Client: The chemical problem here is a mixed surface. The target is a SPOR domain-containing protein from Bacillota, possibly just one domain of it, and it sets nonpolar side chains among lysines and glutamates. A binder has to bury grease without stranding charge, and to match charges of both signs. The binder is a nanobody, a single antibody domain that reaches out mainly through three loops, CDR1, CDR2 and CDR3. Numbering simply runs along each chain.

The target sequence: MAENNATEAQEPIKKAKAYEITSKAFEKRSEAAGEAAEAKIKGIAPVLVIEGGMYKLFYTTEPTKAAAEKLLKTIKDAGLSAEIKGLE

The starting binder: EVQLVESGGGLVQTGDSLRLSCAASGSTGIISWMAWFRQAPGKQRELVARVRDDGSTAYADFAKVRFTISRDTAKQTVYLQMSSLRPEDTAVYYCAVIYRGNFYWGQGTQVTVSS

A model of the two together, with the target as the first chain:
Amino acid sequence: MAENNATEAQEPIKKAKAYEITSKAFEKRSEAAGEAAEAKIKGIAPVLVIEGGMYKLFYTTEPTKAAAEKLLKTIKDAGLSAEIKGLE
Amino acid sequence: EVQLVESGGGLVQTGDSLRLSCAASGSTGIISWMAWFRQAPGKQRELVARVRDDGSTAYADFAKVRFTISRDTAKQTVYLQMSSLRPEDTAVYYCAVIYRGNFYWGQGTQVTVSS
């Protein structure tokens, strides 16, 4: 695939005032912890969180869609999972 | 502009409970995201828990069993109920909110847990 199409990896982000960036949800704590350790080695220090009985990595919140999408790409390029949630 | 005032910190013993409060003033609309962070000496500031305007909560793994975040929308206040405190919970606890796309921090409140 051409590198130029990588910019279409962004999810449809509804109107939002800020954006929360997390990993995918993991069923097992060990999976989330493993991904967190890998992120930390790569200079990205997420916090392991529990939400709705699942394990996730919380990375940060960003004030703009563009900043959130840039961080999302950085995390995914590092081989890690990432998702954006709009905060209204 | 929003101003945050934390309270409820202090010196306690292992096993004690504390309730932190953070009142947000200056907002006239919905605060979409309220959170507690902590920073221990020599460590990075880390999320403890957050609550969204839809009521959903997320807790850091170390906080899930022992800490409860809640909010009072009428008072624009977020709380952190901490129980079974341990010396490793010693840190400055910071309130944070997102209002109209802007991130706001409180000045922090010190929690010190002695053995």

Consultant: One caution first: every structure and every verdict on binding here comes from computation, and nothing has been measured. The starting binder is the first template, and the model doesn't settle on a placement for it that can be trusted.

Client: Take a variant with three mutations: alanine in place of Ser32 in CDR1, methionine in place of Ser56 in CDR2, and arginine in place of Ile98 in CDR3. Should it be avoided?

Consultant: Yes, predicted binding drops, so the template stays. Alanine removes a hydroxyl, methionine adds a nonpolar chain, and arginine puts a positive charge where there was grease. With no reliable placement before or after, the contacts can't say which change matters.

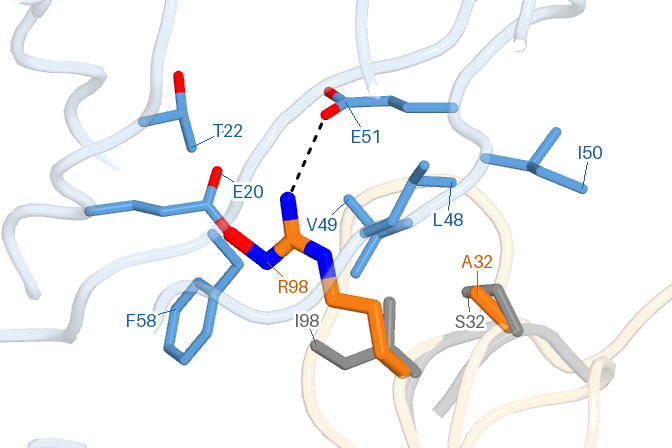
Arginine in place of Ile98 and alanine in place of Ser32, with the old binder laid onto the new pose: old side chains gray, new ones orange, and target residues, including Glu20, Val49, Glu51 and Phe58, blue. In every panel, a dashed line is a polar contact in that particular model; the discussion ignores those that don't recur across predictions.

Client: True or false: asparagine in place of Ser32, histidine in place of Arg50 in CDR2, and methionine in place of Arg100 in CDR3 would together boost affinity for the target.

Consultant: False; predicted affinity goes down, and the template is kept. Two arginines go, and with them much positive charge. Whether either was meeting a glutamate on the target is unknown, because neither binder has a dependable pose.

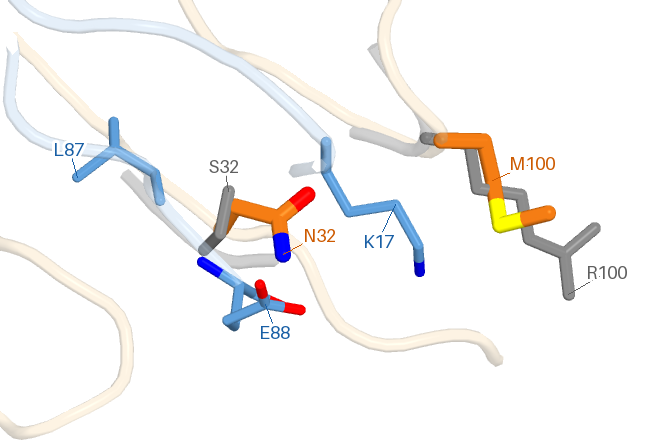
Asparagine in place of Ser32 and methionine in place of Arg100, near the target's Lys17, Leu87 and Glu88.

Client: Now a single mutation, aspartate in place of Arg52 in CDR2. Does the variant lose or gain affinity relative to the template?

Consultant: It loses affinity, by prediction, so the template is unchanged. The mutation reverses the charge at this position, and since it stands alone, the drop belongs to it. The reason stays open: there are no trusted contacts to compare.

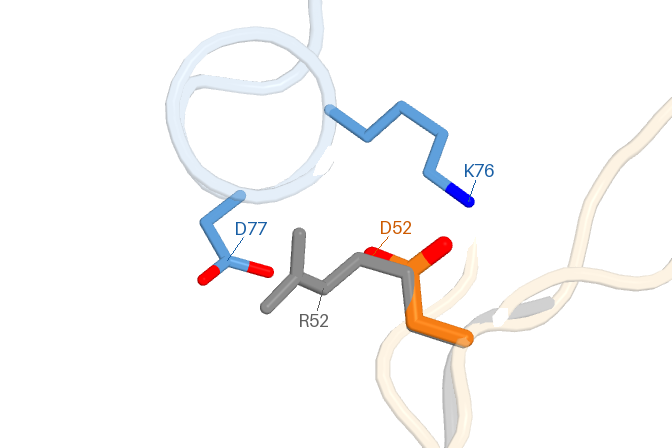
Aspartate in place of Arg52, with the old binder laid onto the new pose, near the target's Lys76 and Asp77.

Client: In the model, do threonine in place of Ser32, threonine in place of Arg52, and proline in place of Tyr59 in CDR2 tighten or loosen the complex?

Consultant: They loosen the modelled complex, and the template holds. Threonine for serine is a mild change, while the other two remove a charge and an aromatic ring. Proline also stiffens the backbone and can't donate a backbone hydrogen bond. Still, no contact evidence separates the three.

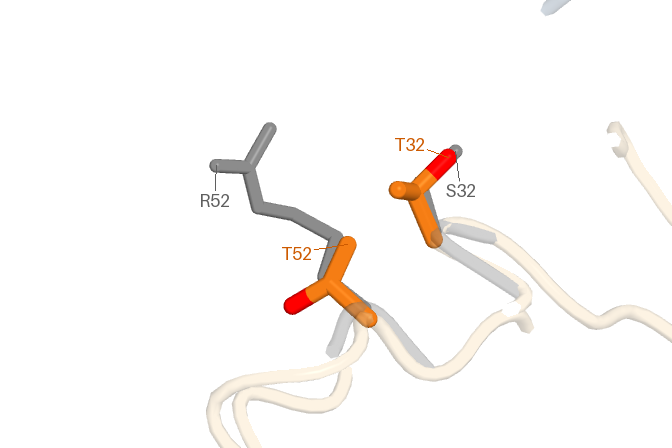
Threonine in place of Arg52 and threonine in place of Ser32, with the old binder laid onto the new pose and no target residue close enough to be drawn.

Client: Next, histidine in place of Trp33 in CDR1, valine in place of Ile98, and leucine in place of Phe103 in CDR3. Does this make a weaker binder?

Consultant: Not weaker; stronger, by prediction, and this variant becomes the template. It now has a placement the model trusts. His33 and Val98 both rest against the target's Leu87, and Leu103 sits against Thr61. All three side chains are smaller than the ones they replace, which may ease the fit, but the gain belongs to the group.

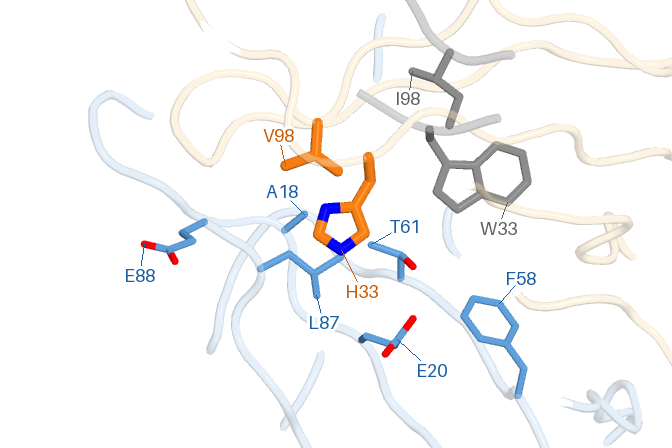
Histidine in place of Trp33 and valine in place of Ile98, near the target's Ala18, Glu20, Thr61 and Leu87.

Client: On that new template, would a variant with arginine in place of Ala58 in CDR2, serine in place of Gly101 in CDR3, and isoleucine in place of Leu103 be preferred?

Consultant: No, the template is predicted to bind much better, and it stays. There, Ala58 lies against the target's Glu51, Gly101 forms backbone-to-backbone hydrogen bonds with Lys17 and Ala18, and Leu103 covers Thr61. The variant has no trusted pose. An arginine near Glu51 sounds attractive on charge alone, so the contacts don't explain the loss, and the three mutations can't be told apart.

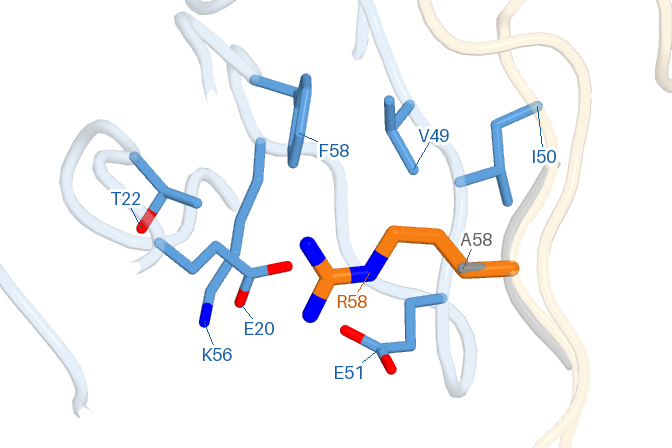
Arginine in place of Ala58, with the variant laid onto the earlier design's pose, near the target's Glu20, Val49, Glu51 and Phe58.

Client: Should lysine in place of Arg50, proline in place of Val98, and phenylalanine in place of Leu103 be avoided together?

Consultant: Yes, predicted binding drops sharply, and the template is retained. Arg50 makes salt bridges with the target's Glu20 and Glu51, while Val98 and Leu103 pack against Leu87 and Thr61. Lysine keeps the positive charge, so charge alone doesn't account for the result. The blame is shared, and the pose is no longer reliable.

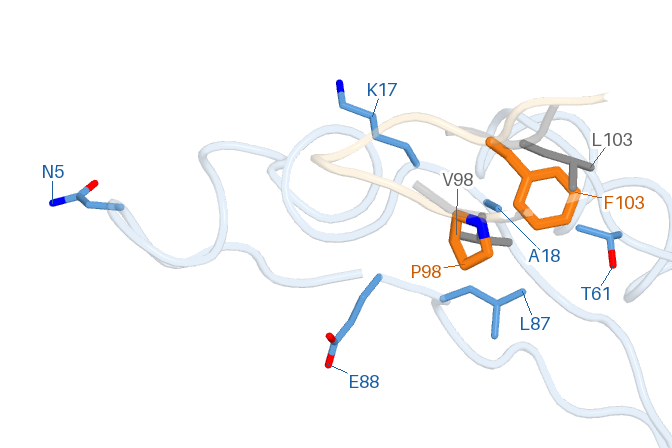
Phenylalanine in place of Leu103 and proline in place of Val98, near the target's Lys17, Ala18, Thr61 and Leu87.

Client: True or false: glutamine in place of Ser32, valine in place of Gly101, and tyrosine in place of Asn102 in CDR3 would boost affinity.

Consultant: False; predicted affinity falls a long way, and the template remains. In it, the Ser32 side chain hydrogen-bonds to the backbone of the target's Glu88, Gly101 pairs through its backbone with Lys17 and Ala18, and Asn102 only grazes Ala16. All three replacements are bulkier, so crowding is a possible reason, though no single mutation can be blamed.

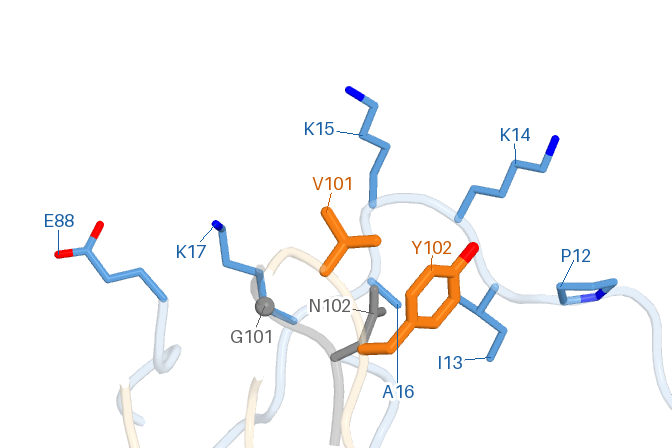
Valine in place of Gly101 and tyrosine in place of Asn102, with the variant laid onto the earlier design's pose, near the target's Lys15, Ala16 and Lys17.

Client: Asparagine in place of Ala58, alone: does the variant lose or gain affinity?

Consultant: It loses affinity, and the predicted loss is large, so the template stands. Ala58 offers a small nonpolar surface beside the target's Glu51. Asparagine is polar, and the likely reason is that this spot favors a nonpolar side chain. Being a single change, it carries the whole effect.

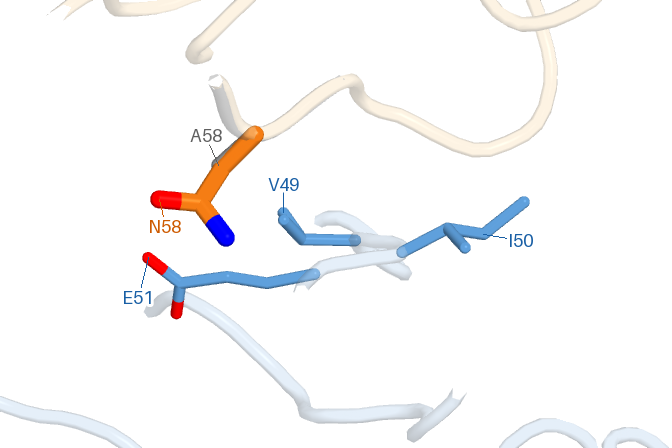
Asparagine in place of Ala58, with the variant laid onto the earlier design's pose, near the target's Val49, Ile50 and Glu51.

Client: Do serine in place of Tyr59, proline in place of Val98, and aspartate in place of Gly101 tighten or loosen the modelled complex?

Consultant: They loosen it badly, and the template is carried on. Tyr59 pairs backbone to backbone with the target's Ile50, Val98 packs on Leu87, and Gly101 has its backbone bonds to Lys17 and Ala18. Aspartate near a lysine might look helpful, yet no trusted pose survives. The contacts show what is at stake, not which mutation does the damage.

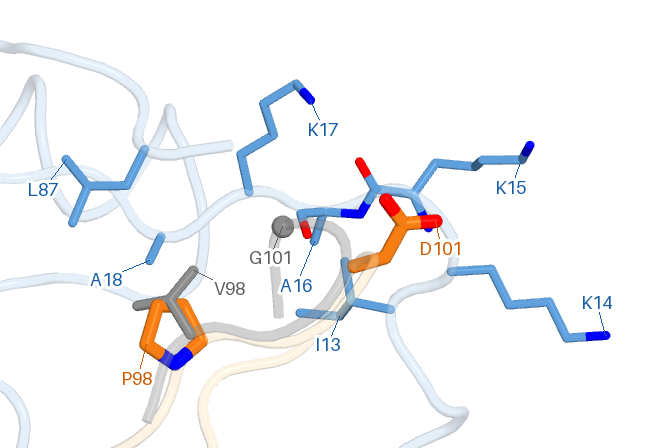
Aspartate in place of Gly101 and proline in place of Val98, with the variant laid onto the earlier design's pose, near the target's Lys15, Lys17, Ala18 and Leu87.

Client: Do histidine in place of Ser32, isoleucine in place of Val98, and glutamine in place of Gly101 make a weaker binder?

Consultant: Yes, a much weaker binder by prediction, and the template keeps its place. Isoleucine is only slightly larger than valine and just as nonpolar. The other two are larger departures, at the positions that bond to Glu88 and to Lys17 and Ala18. Suspicion may lean toward those, but nothing here isolates them.

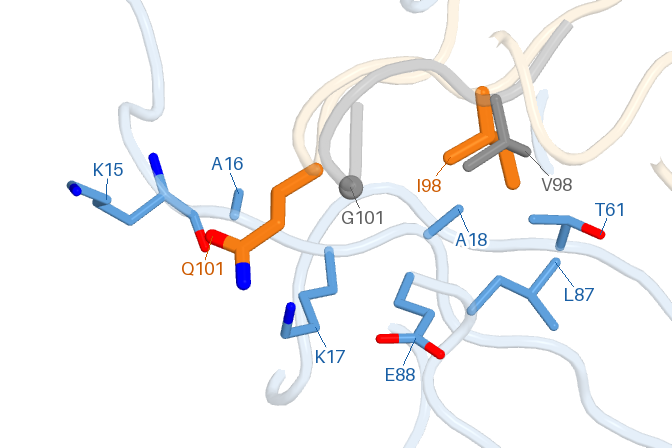
Glutamine in place of Gly101 and isoleucine in place of Val98, with the variant laid onto the earlier design's pose, near the target's Lys17, Ala18, Thr61 and Leu87.

Client: Would histidine in place of Arg50, by itself, be preferred over the template?

Consultant: No, the template is predicted to bind far better, and it stays. Arg50 bridges two acidic target residues, Glu20 and Glu51. Histidine is shorter and mostly uncharged at neutral pH, so it probably can't replace both salt bridges. This time the drop has a single cause.

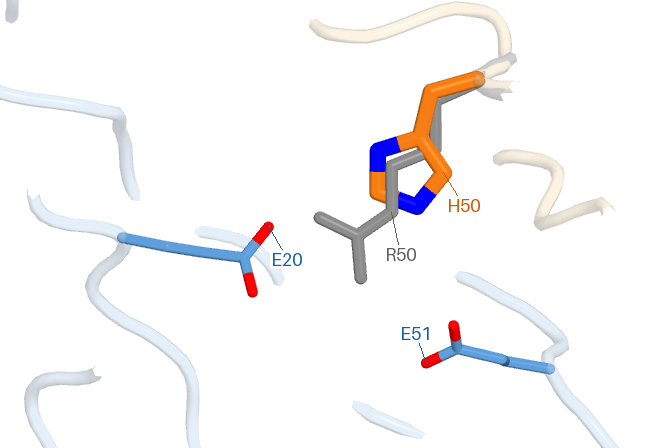
Histidine in place of Arg50, with the variant laid onto the earlier design's pose, near the target's Glu20 and Glu51.

Client: Should methionine in place of Ala58, again a single mutation, be avoided?

Consultant: No, it boosts predicted binding by a wide margin, and this variant is the new template. Met58 keeps the contact with the target's Glu51 and adds packing on Val49. A longer nonpolar side chain likely buries more grease. The gain comes even though Gly101 gives up its backbone bond with Ala18.

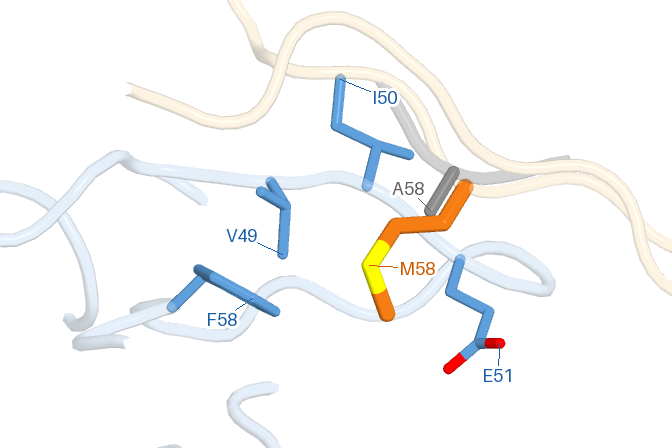
Methionine in place of Ala58, near the target's Val49, Ile50, Glu51 and Phe58.

Client: True or false: valine in place of Leu103 would boost affinity over this template.

Consultant: False; predicted affinity goes down steeply, and the Met58 template remains. Leu103 has a backbone hydrogen bond with the target's Ala16 and packs on Ala18 and Thr61. Valine keeps the bond and the Ala18 contact but loses Thr61, probably because it is shorter. The binder also shifts on the target, so that one contact may not be the whole story.

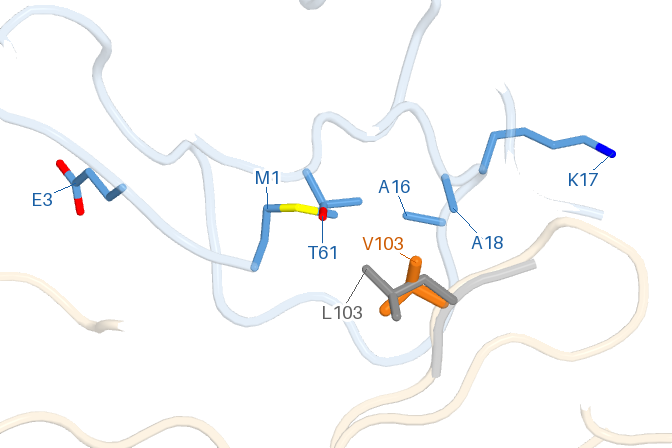
Valine in place of Leu103, near the target's Ala16, Lys17, Ala18 and Thr61.

Client: Does a variant with glutamate in place of Ser32, arginine in place of Tyr59, and lysine in place of Tyr104 in CDR3 lose or gain affinity?

Consultant: It loses affinity, heavily by prediction, and the template is kept. Ser32 bonds to the backbone of the target's Glu88, Tyr59 pairs with Ile50 through its backbone, and Tyr104 packs on Lys15. Glutamate near Glu88 and lysine near Lys15 would each set like charges close together, a plausible reason for the trouble. The three effects can't be separated.

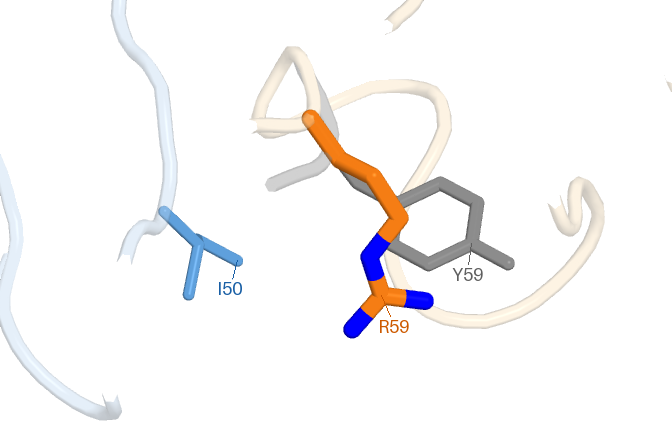
Arginine in place of Tyr59, near the target's Ile50.

Client: Do tryptophan in place of His33, tyrosine in place of Thr57 in CDR2, and lysine in place of Arg100 tighten or loosen the modelled complex?

Consultant: They tighten it, and this variant becomes the template. His33 packed only on the target's Leu87; Trp33 packs on Leu87 and Thr61 and gains a hydrogen bond to Glu20. Tyr57 makes the same light contacts as Thr57, with Ile50, Glu51 and Gly52. Lys100 lightly touches Glu88, where Arg100 had no steady contact. The binder shifts too: Met58 reaches Phe58, Val98 reaches Ala18, and Arg52 packs along Lys85, while Leu103 loses its contacts with Ala16 and Ala18, and Tyr104 leaves Lys15. Trp33's large aromatic surface is a likely contributor, but the gain belongs to the set.

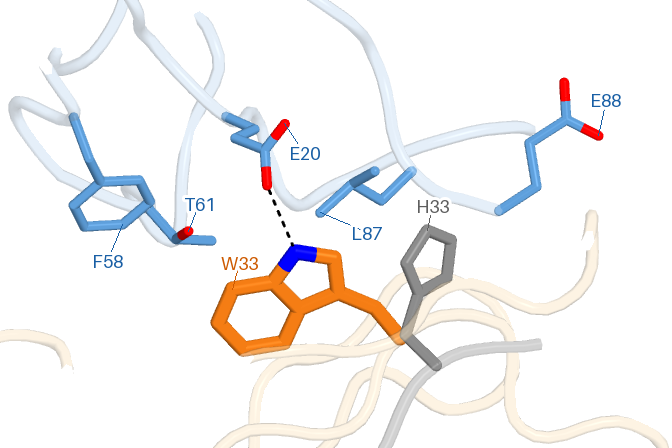
Tryptophan in place of His33, near the target's Glu20, Phe58, Thr61, Leu87 and Glu88.

Client: So which design finishes as the best?

Consultant: This last one, predicted to bind far better than the starting binder, and with a placement the model trusts. It differs from the start at five positions: Tyr57, Met58, Val98, Lys100 and Leu103. Trp33 is back to the original residue, so the earlier gain with His33 was no proof that histidine is best there.

The final binder: EVQLVESGGGLVQTGDSLRLSCAASGSTGIISWMAWFRQAPGKQRELVARVRDDGSYMYADFAKVRFTISRDTAKQTVYLQMSSLRPEDTAVYYCAVVYKGNLYWGQGTQVTVSS

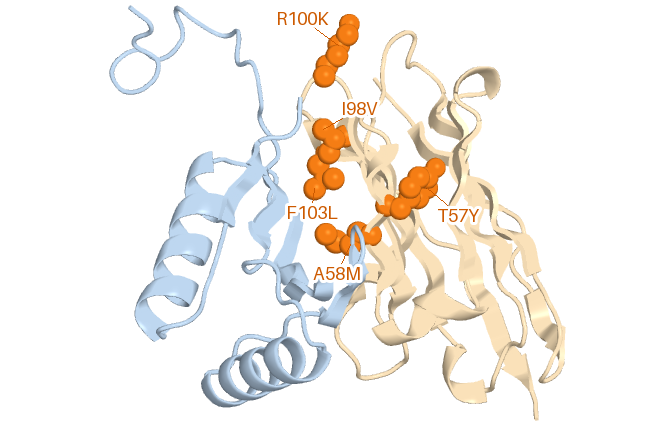
The whole final complex, with the target pale blue, the binder pale orange, and the side chains that differ from the start shown as orange spheres.

Client: What does this target want from a binder?

Consultant: The predictions favor charge matched to charge, with grease beside it. The firmest lessons come from single mutations. Position 50 wants arginine, to bridge the target's Glu20 and Glu51; avoid histidine, and treat lysine with doubt, since it failed only in company. Position 58 wants a long nonpolar side chain: methionine beats alanine, and asparagine is to be avoided. Position 103 favors leucine over valine; isoleucine and phenylalanine fell only within groups.

Other positions call for more caution. Val98 covers Leu87 and Ala18, and Trp33 covers Leu87 and Thr61, so nonpolar or aromatic surface seems to suit both. Every variant that replaced Ser32, Tyr59 or Gly101 did worse, but always alongside other mutations. It is prudent to keep Ser32 for its bond to Glu88's backbone, and Tyr59 and Gly101 where their backbones pair with the target.

The framework helps too, though it was never varied: Phe37 and Leu47 pack on the target's Phe58, Lys64 packs on Ile50, and Asp61 forms a salt bridge with Arg29. One imperfection remains. Arg52 lies close to Lys85, a like charge, yet aspartate there was predicted to weaken the starting binder, before any pose could be trusted. That position is still an open question.